An isoleucine on a strand of the target sits at the middle of this binding site, with a leucine and a tyrosine on a neighboring strand and several lysines around the edges. The target is a transcription antitermination factor from Enterococcus, or possibly one domain of it, and the binder is a nanobody of 126 residues. The structures here are all computed, so every effect on binding is a prediction and not a measurement.

Target sequence: MLEDLVIGKKYEVKTKDFQRPFVGEIKEIFEDYVLVEVEHCELIDQEKFKDKAIVKAQQYDIKGPVDEKYFFS

Starting nanobody: QVQLVESGGGLVQAGGSLRLSCAASGRAVGKSSYGWFRQAQGKEREFVATIGSGDRLTYYTNSVKGRFTISRDDATNTVYLQMNSLKPEDTAIYYCAARKGIPGIIRIRDEDYDYWGQGTQVTVSS

A model of the two together, with the target as the first chain:
Amino acid sequence: MLEDLVIGKKYEVKTKDFQRPFVGEIKEIFEDYVLVEVEHCELIDQEKFKDKAIVKAQQYDIKGPVDEKYFFS
Amino acid sequence: QVQLVESGGGLVQAGGSLRLSCAASGRAVGKSSYGWFRQAQGKEREFVATIGSGDRLTYYTNSVKGRFTISRDDATNTVYLQMNSLKPEDTAIYYCAARKGIPGIIRIRDEDYDYWGQGTQVTVSS
């Protein structure tokens, strides 16, 4: 359940601008959107979003938390 | 294609305020995103704040949140950094930077910005 987003925590995120889901870290939470730093995205998205972009996402774009160990292993 | 000129720096006591200005001229200045960066002596240049072109989306580094406010005036093509509650650790050369604005995308690294001003010195005494 993604009811309580946590700043600094990493989530699987899918926005309409990405072809695939990506791993993003919550940087700020506002009433009607969040700012998410792209920590890892698939190659098809890396041309546009590589280099640690911070993107706007809606709560419904946040699909679930991810384990940092999984991301780095 | 964008030229940037910073002004408003100077010497101020801790707890004081300064307002930096960045006059932008050239092609597509209204469609640019702008950032403020700073470089203290002996340190790498670091991100301070950014503001988007159309969406005016702002983002700040944690150490300045609540104290600094970035804004822009598209009628005069000027970007501002209002700095309140200044601390000695805010002492640095402050640079205005610009890049092509893409709505909803925030960039915070200095290599993400294509155009740079010459900088303005801010010195905060204790």

Numbering runs sequentially along each chain, with no antibody scheme. Every residue named here up to position 56 belongs to the target, and every one from 57 onward to the binder.

At the start, the binder's CDR3 runs along the target strand holding that isoleucine, Ile54, and forms backbone hydrogen bonds with Ile54 and Lys56. From CDR2, Leu57 and Tyr59 rest against the patch around Leu35, while framework Lys65 makes a salt bridge with Glu28. Each design is built from, and compared with, the best one so far, called the reference.

## Phenylalanine at 107

Is predicted binding impaired by R107F? Not at all; it's enhanced. Arg107 in CDR3 hydrogen-bonds to the backbone of the target's Lys48 and Lys50 and lies against Ala53. Phe107 makes no lasting contact, but the binder's Ile105 gains one with Val55, and Arg109 with Lys50. The benefit may be indirect, perhaps from removing a positive charge beside the target's lysines. This design becomes the reference.

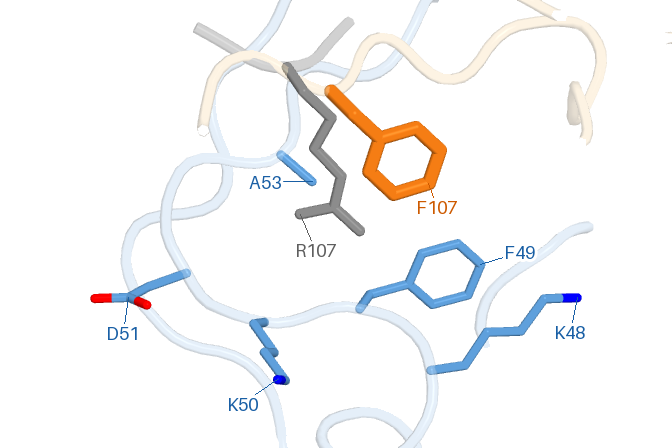
R107F near the target's Lys48, Lys50 and Ala53, with the old side chain in gray, the new one in orange and target residues in blue. These views use one predicted model apiece and draw its polar contacts as dashes; only those that persist from model to model count as bonds in the text.

## Proline at 104

Does G104P sacrifice predicted binding strength? Yes, a great deal of it. Gly104 in CDR3 shares a backbone hydrogen bond with the target's Lys56. Proline touches Asp17 and Lys56 but loses that bond, and a new one from Arg109 to the backbone of Asp51 does not compensate. With no amide hydrogen and a rigid ring, proline is probably unable to pair with the strand.

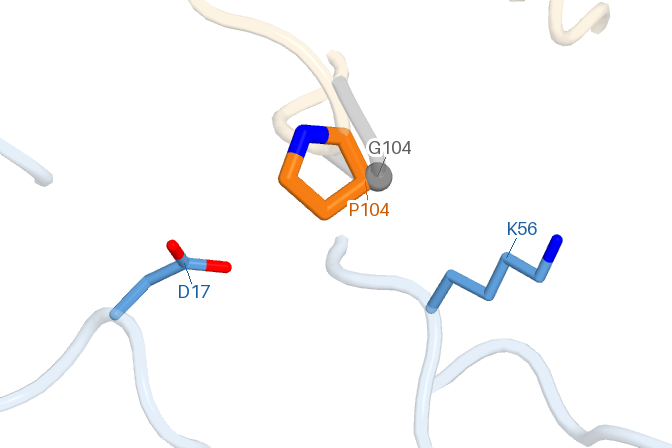
G104P beside the target's Asp17 and Lys56.

## Serine at 104

Is the nanobody expected to be a worse binder than the reference after G104S? No, it binds about the same. Serine keeps the backbone bond to the target's Lys56, and Arg109 again reaches the backbone of Asp51. The position apparently has room for a small side chain that leaves the pairing intact. The reference keeps Gly104.

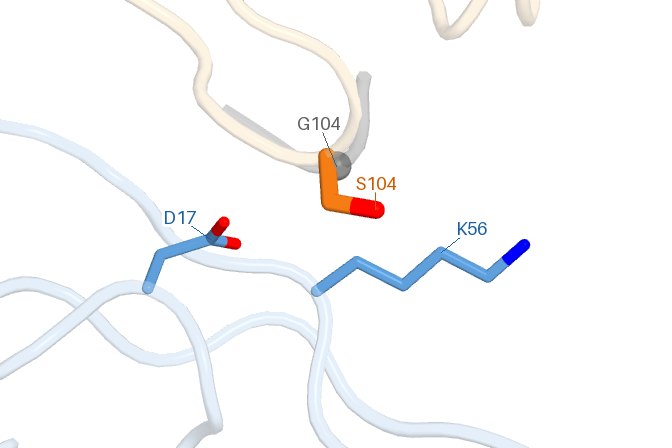
G104S with the target's Asp17 and Lys56.

## Histidine at 59, threonine at 102

Is modeled binding impaired by Y59H together with I102T? Yes, severely. In the reference, Tyr59 covers the target's Glu28, Leu35 and Ile54, while Ile102 in CDR3 lies against Lys48 and Phe49. With smaller, more polar residues at both places, the nanobody has no reliable placement on the target. This design alone cannot show which change is responsible.

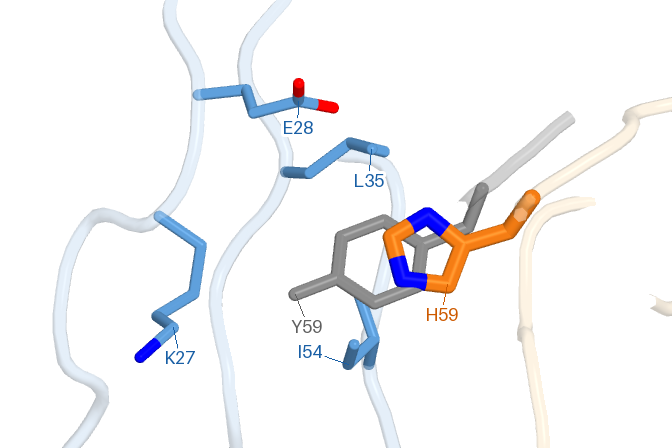
The Y59H change, with the target's Lys27, Glu28, Leu35 and Ile54.

## Phenylalanine at 106

Does I106F sacrifice computed binding strength? Yes, strength drops. Like Ile106, the new CDR3 residue contacts the target's Leu35 and Ile54 and keeps the backbone bond to Ile54. The losses are in CDR2, where Leu57 leaves Tyr33 and Leu35, and Tyr59 leaves Glu28. The larger ring may crowd that loop away from the surface.

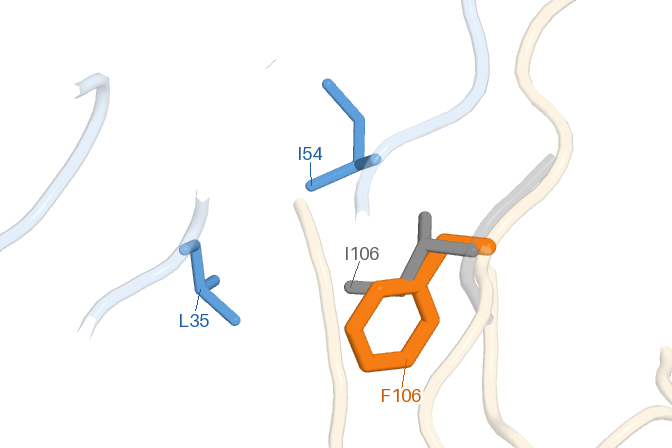
I106F against the target's Leu35 and Ile54.

## Tryptophan at 57, threonine at 59

Is the nanobody predicted to bind worse than the reference after L57W and Y59T? Yes, far worse. Leu57 normally nestles against the target's Tyr33, Leu35 and Lys56, next to where Tyr59 sits. After the changes, no dependable binding position emerges. Tryptophan may be too bulky, threonine too short to reach Ile54, or both.

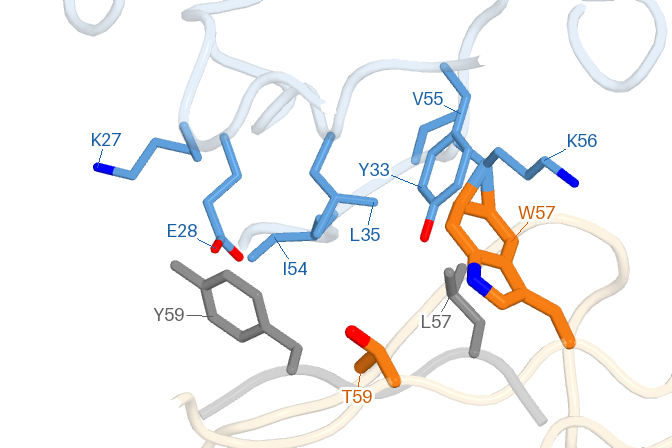
L57W and Y59T, with target residues including Glu28, Tyr33, Leu35, Ile54 and Lys56.

## Arginine at 59

Is predicted binding impaired by Y59R? Yes, greatly. The tyrosine's contacts with the target's Glu28, Leu35 and Ile54 give way to an uncertain complex. Arginine could in principle pair with Glu28, but a flexible, charged side chain is probably a poor cover for the hydrophobic Leu35 and Ile54.

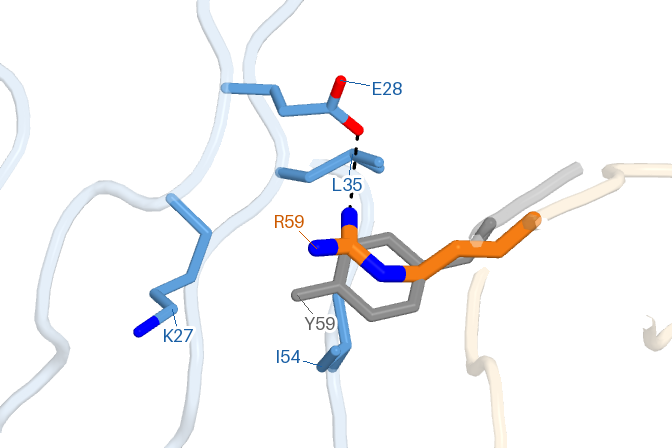
Y59R near the target's Lys27, Glu28, Leu35 and Ile54.

## Serine at 58, glutamate at 103

Do T58S and P103E sacrifice modeled binding strength? No, strength is preserved. Position 58 in CDR2 only grazes the target's Leu35, and position 103 in CDR3 only brushes Asp17, both before and after. Such marginal contact likely explains the tolerance. Neither change is carried forward.

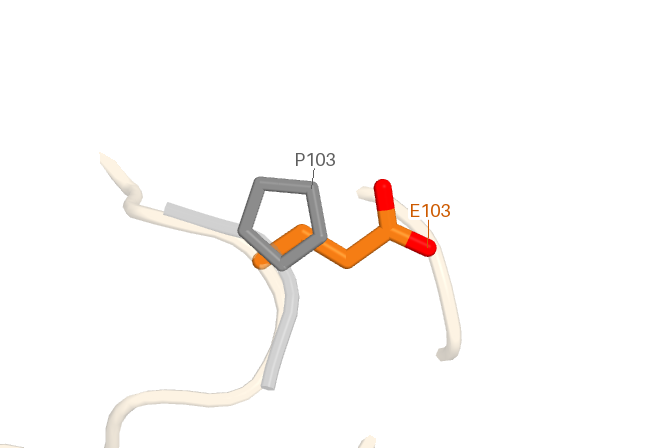
P103E, with no target residue near enough to be drawn.

## Aspartate at 59, lysine at 106

Is this expected to be a worse binder than the reference after Y59D and I106K? Yes, by a wide margin. Tyr59 and Ile106 both rest on the target's Leu35 and Ile54, and with both replaced the nanobody finds no convincing fit. Burying charges on this nonpolar patch is likely costly, and aspartate may also repel Glu28, though the two changes cannot be separated here.

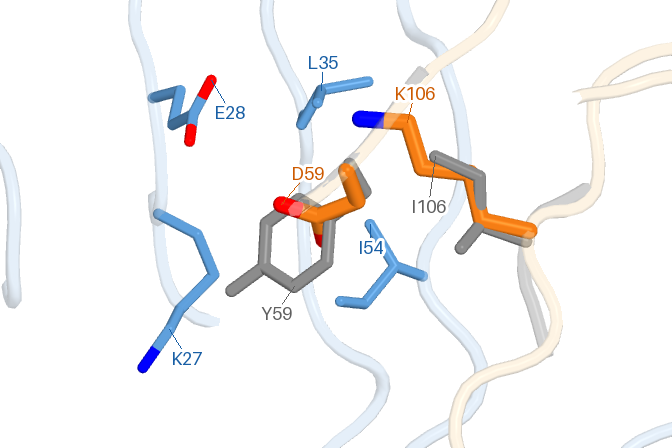
Y59D and I106K laid onto the reference's pose, with the target's Lys27, Glu28, Leu35 and Ile54.

## Asparagine at 102, tyrosine at 105

Is computed binding impaired by I102N with I105Y? Yes, heavily. Asn102 trades the isoleucine's packing on the target's Lys48 and Phe49 for a hydrogen bond to the Lys48 backbone. Tyr105 keeps Ile105's contacts with Phe49 and Val55, adds Ala53 and hydrogen-bonds to Asp17.

Elsewhere, Tyr59 gains Lys27, but both it and Ile106 lose Leu35, and Gly104 loses its backbone bond to Lys56. The pair seems to shift CDR3 along the site, at a cost that the new polar contacts do not repay.

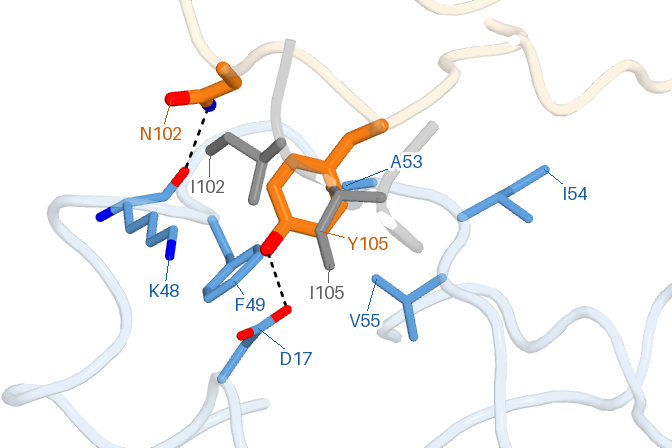
I102N and I105Y among target residues including Asp17, Lys48, Phe49, Ala53 and Val55.

## Tyrosine at 57

Does L57Y sacrifice predicted binding strength? Yes, a large amount. Leucine fits against the target's Tyr33, Leu35 and Lys56, whereas the tyrosine design cannot be placed with confidence. Taken with the earlier design containing tryptophan, this suggests that a large aromatic ring does not suit the space.

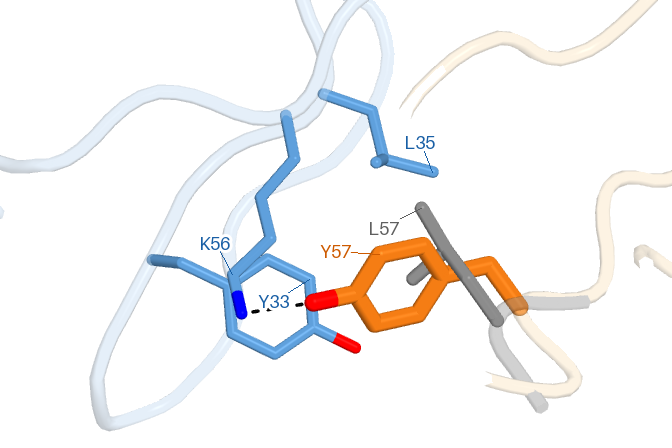
L57Y beside the target's Tyr33, Leu35 and Lys56.

## Arginine at 103, alanine at 104

Is the nanobody modeled as a worse binder than the reference after P103R and G104A? Yes, it binds worse. Where proline hardly meets the target, Arg103 forms a salt bridge with Asp17 but also comes close to the positive Lys16. Ala104 retains glycine's backbone bond to Lys56. Since serine is tolerated at 104, repulsion at 103 is a plausible cause, although neither change is tested alone.

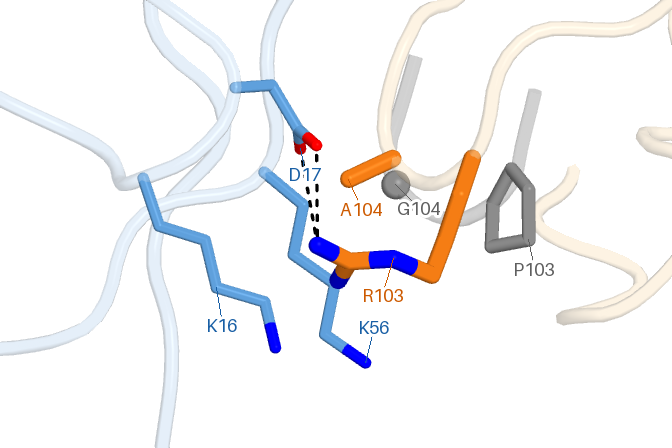
P103R and G104A with the target's Lys16, Asp17 and Lys56.

## Phenylalanine at 59

Is expected binding impaired by Y59F? No, it's preserved. Phenylalanine stays on the target's Glu28 and Ile54 and exchanges the Leu35 contact for one with Lys27. The tyrosine hydroxyl therefore looks dispensable, with the six-membered ring doing the work. The reference keeps Tyr59.

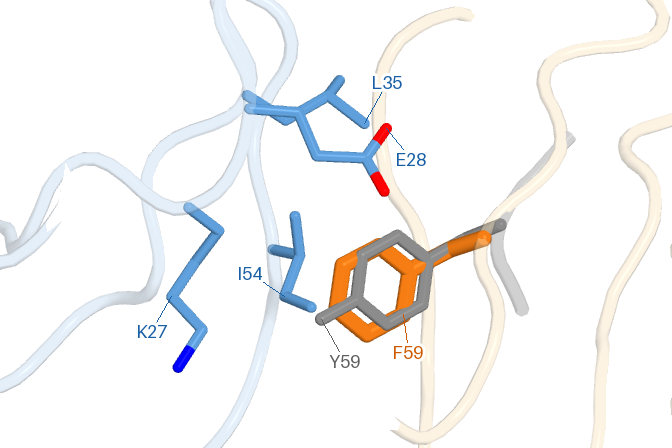
Y59F against the target's Lys27, Glu28, Leu35 and Ile54.

## Glutamate at 109

Does R109E sacrifice computed binding strength? No, strength holds about level. Arg109 in CDR3 leans on the target's Lys50 and Lys52, close to the like charge of Lys50. Glutamate removes that repulsion but touches only Lys52 and forms no salt bridge. The gain and the loss may cancel, and the change is not kept.

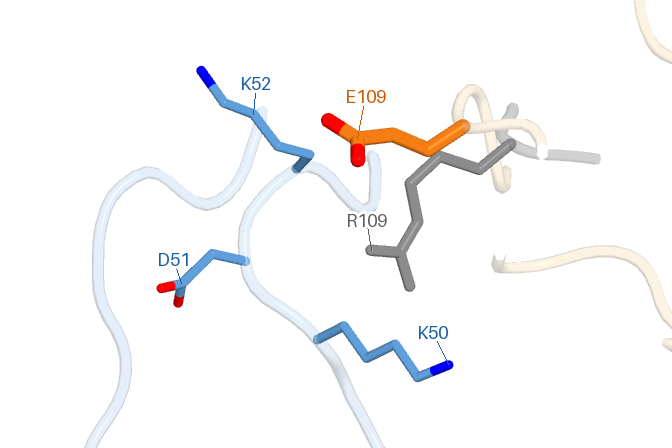
R109E near the target's Lys50, Asp51 and Lys52.

## Histidine at 59

Is the nanobody predicted to be a worse binder than the reference after Y59H by itself? Yes, much worse. In place of the tyrosine's packing on the target's Glu28, Leu35 and Ile54, there is again no trustworthy arrangement, so the histidine is enough to account for the earlier result with I102T. Its ring is aromatic, but probably too small and polar for this patch.

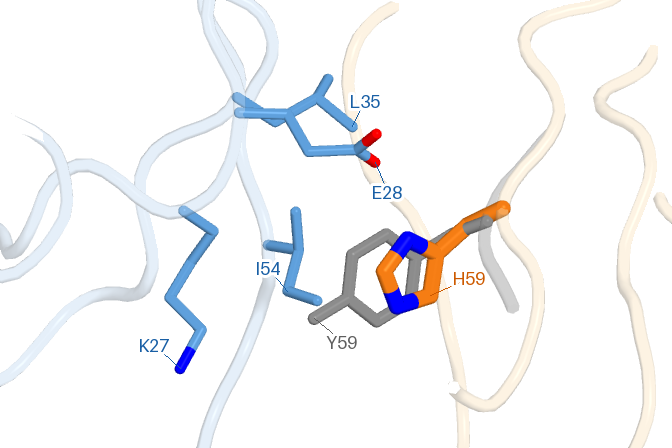
Y59H with the target's Lys27, Glu28, Leu35 and Ile54.

## Leucine at 106

Is modeled binding impaired by I106L? Not at all; it improves. Leucine keeps both the packing and the backbone bond with the target's Ile54, but gives up Leu35. Leu57 and Tyr59 also lose Leu35, and Ile105 loses Val55, while Tyr59 gains Lys27. These contacts do not explain the improvement, though leucine's different branching may let the loop sit more comfortably. This design becomes the reference.

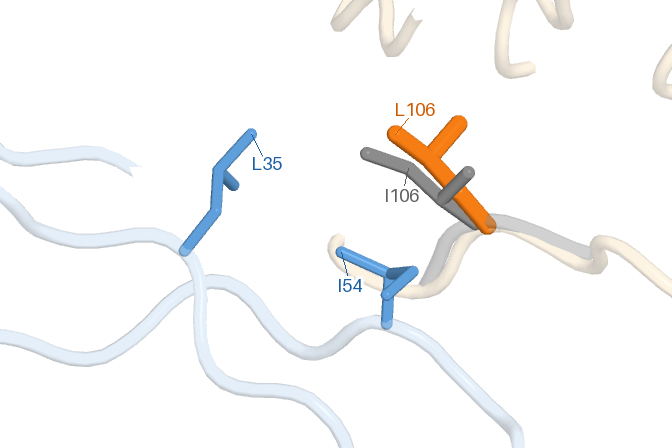
I106L beside the target's Leu35 and Ile54.

## Serine at 112

Does D112S sacrifice expected binding strength? No, it stays about the same. Asp112 in CDR3 makes only glancing contact with the target's Lys50. Serine hydrogen-bonds to Asp51, and Arg109 moves from Lys50 to Asp51. An exposed hydrogen bond competes with water and may add little. The reference keeps Asp112.

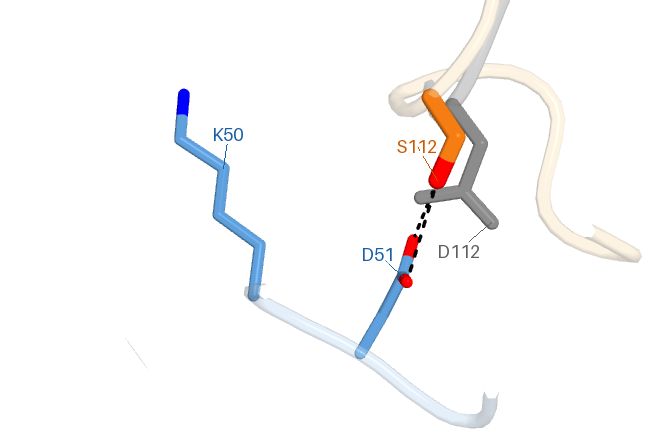
D112S near the target's Lys50 and Asp51.

## Threonine at 104, isoleucine at 109

Is the nanobody computed to be a worse binder than the reference after G104T and R109I? No, it binds better. Thr104 keeps the backbone bond to the target's Lys56, and it also packs against Asp17 and hydrogen-bonds to it through both side chain and backbone. Ile109 lies against Lys50 and Lys52 as arginine does, without the like charge.

Nearby, Ile102 gains Asp17, Phe107 gains Phe49, and Ile105 moves from Asp17 and Phe49 to Lys48. Either change could supply the benefit, since neither is tested alone. Both are carried forward.

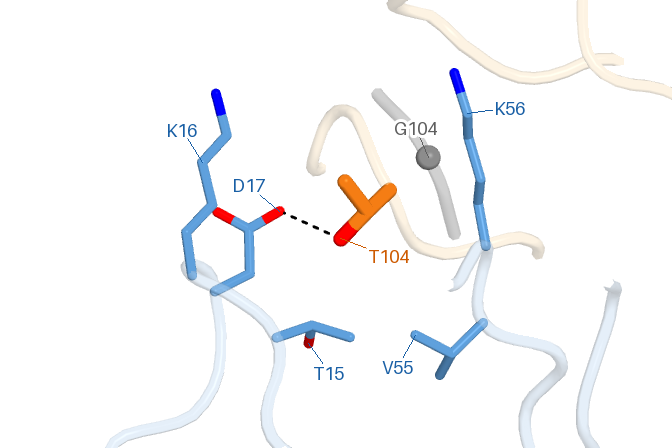
G104T among the target's Thr15, Lys16, Asp17, Val55 and Lys56.

## The resulting nanobody

The best design overall carries G104T, I106L, R107F and R109I, all in CDR3. It is predicted to bind far better than the starting nanobody, and its interface is modeled with confidence.

Final sequence: QVQLVESGGGLVQAGGSLRLSCAASGRAVGKSSYGWFRQAQGKEREFVATIGSGDRLTYYTNSVKGRFTISRDDATNTVYLQMNSLKPEDTAIYYCAARKGIPTILFIIDEDYDYWGQGTQVTVSS

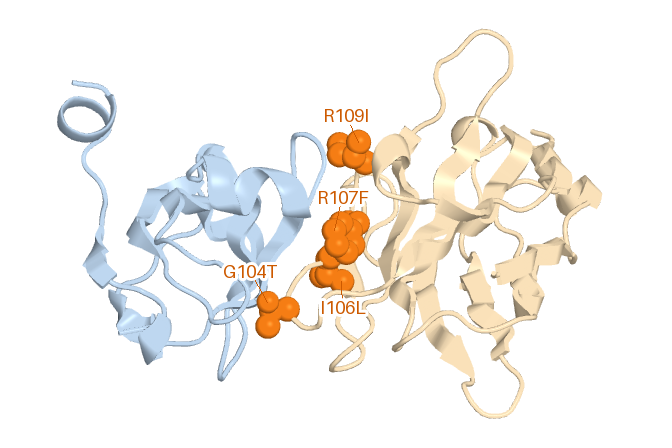
The whole final complex, with the target in pale blue, the binder in pale orange and the side chains that differ from the start as orange spheres.

## What this target wants

The predictions favor a binder that pairs its backbone with the target strand and covers the hydrophobic patch around Ile54 and Leu35. Binder positions 104 and 106 provide the pairing, with Lys56 and Ile54 respectively. Position 104 accepts glycine or serine, and threonine, present in the best design, also engages Asp17. Position 106 does best with leucine, ahead of isoleucine and then phenylalanine.

In CDR2, the models favor leucine at 57 and tyrosine or phenylalanine at 59. Ile108 on the target's Ile54 and the salt bridge from Lys65 to Glu28 appear in both the starting and final complexes, though neither is tested. Toward the lysine-rich stretch from Lys48 to Lys52, the best design presents nonpolar side chains at 105, 107 and 109, and it retains Ile102. Positions 58 and 112 seem more forgiving.

The predictions argue against proline at 104, large rings at 57 or 106, and small polar or charged residues at 59. They also suggest caution with positive charge near the target's lysines, and with any new polar contact that comes at the expense of the backbone pairing.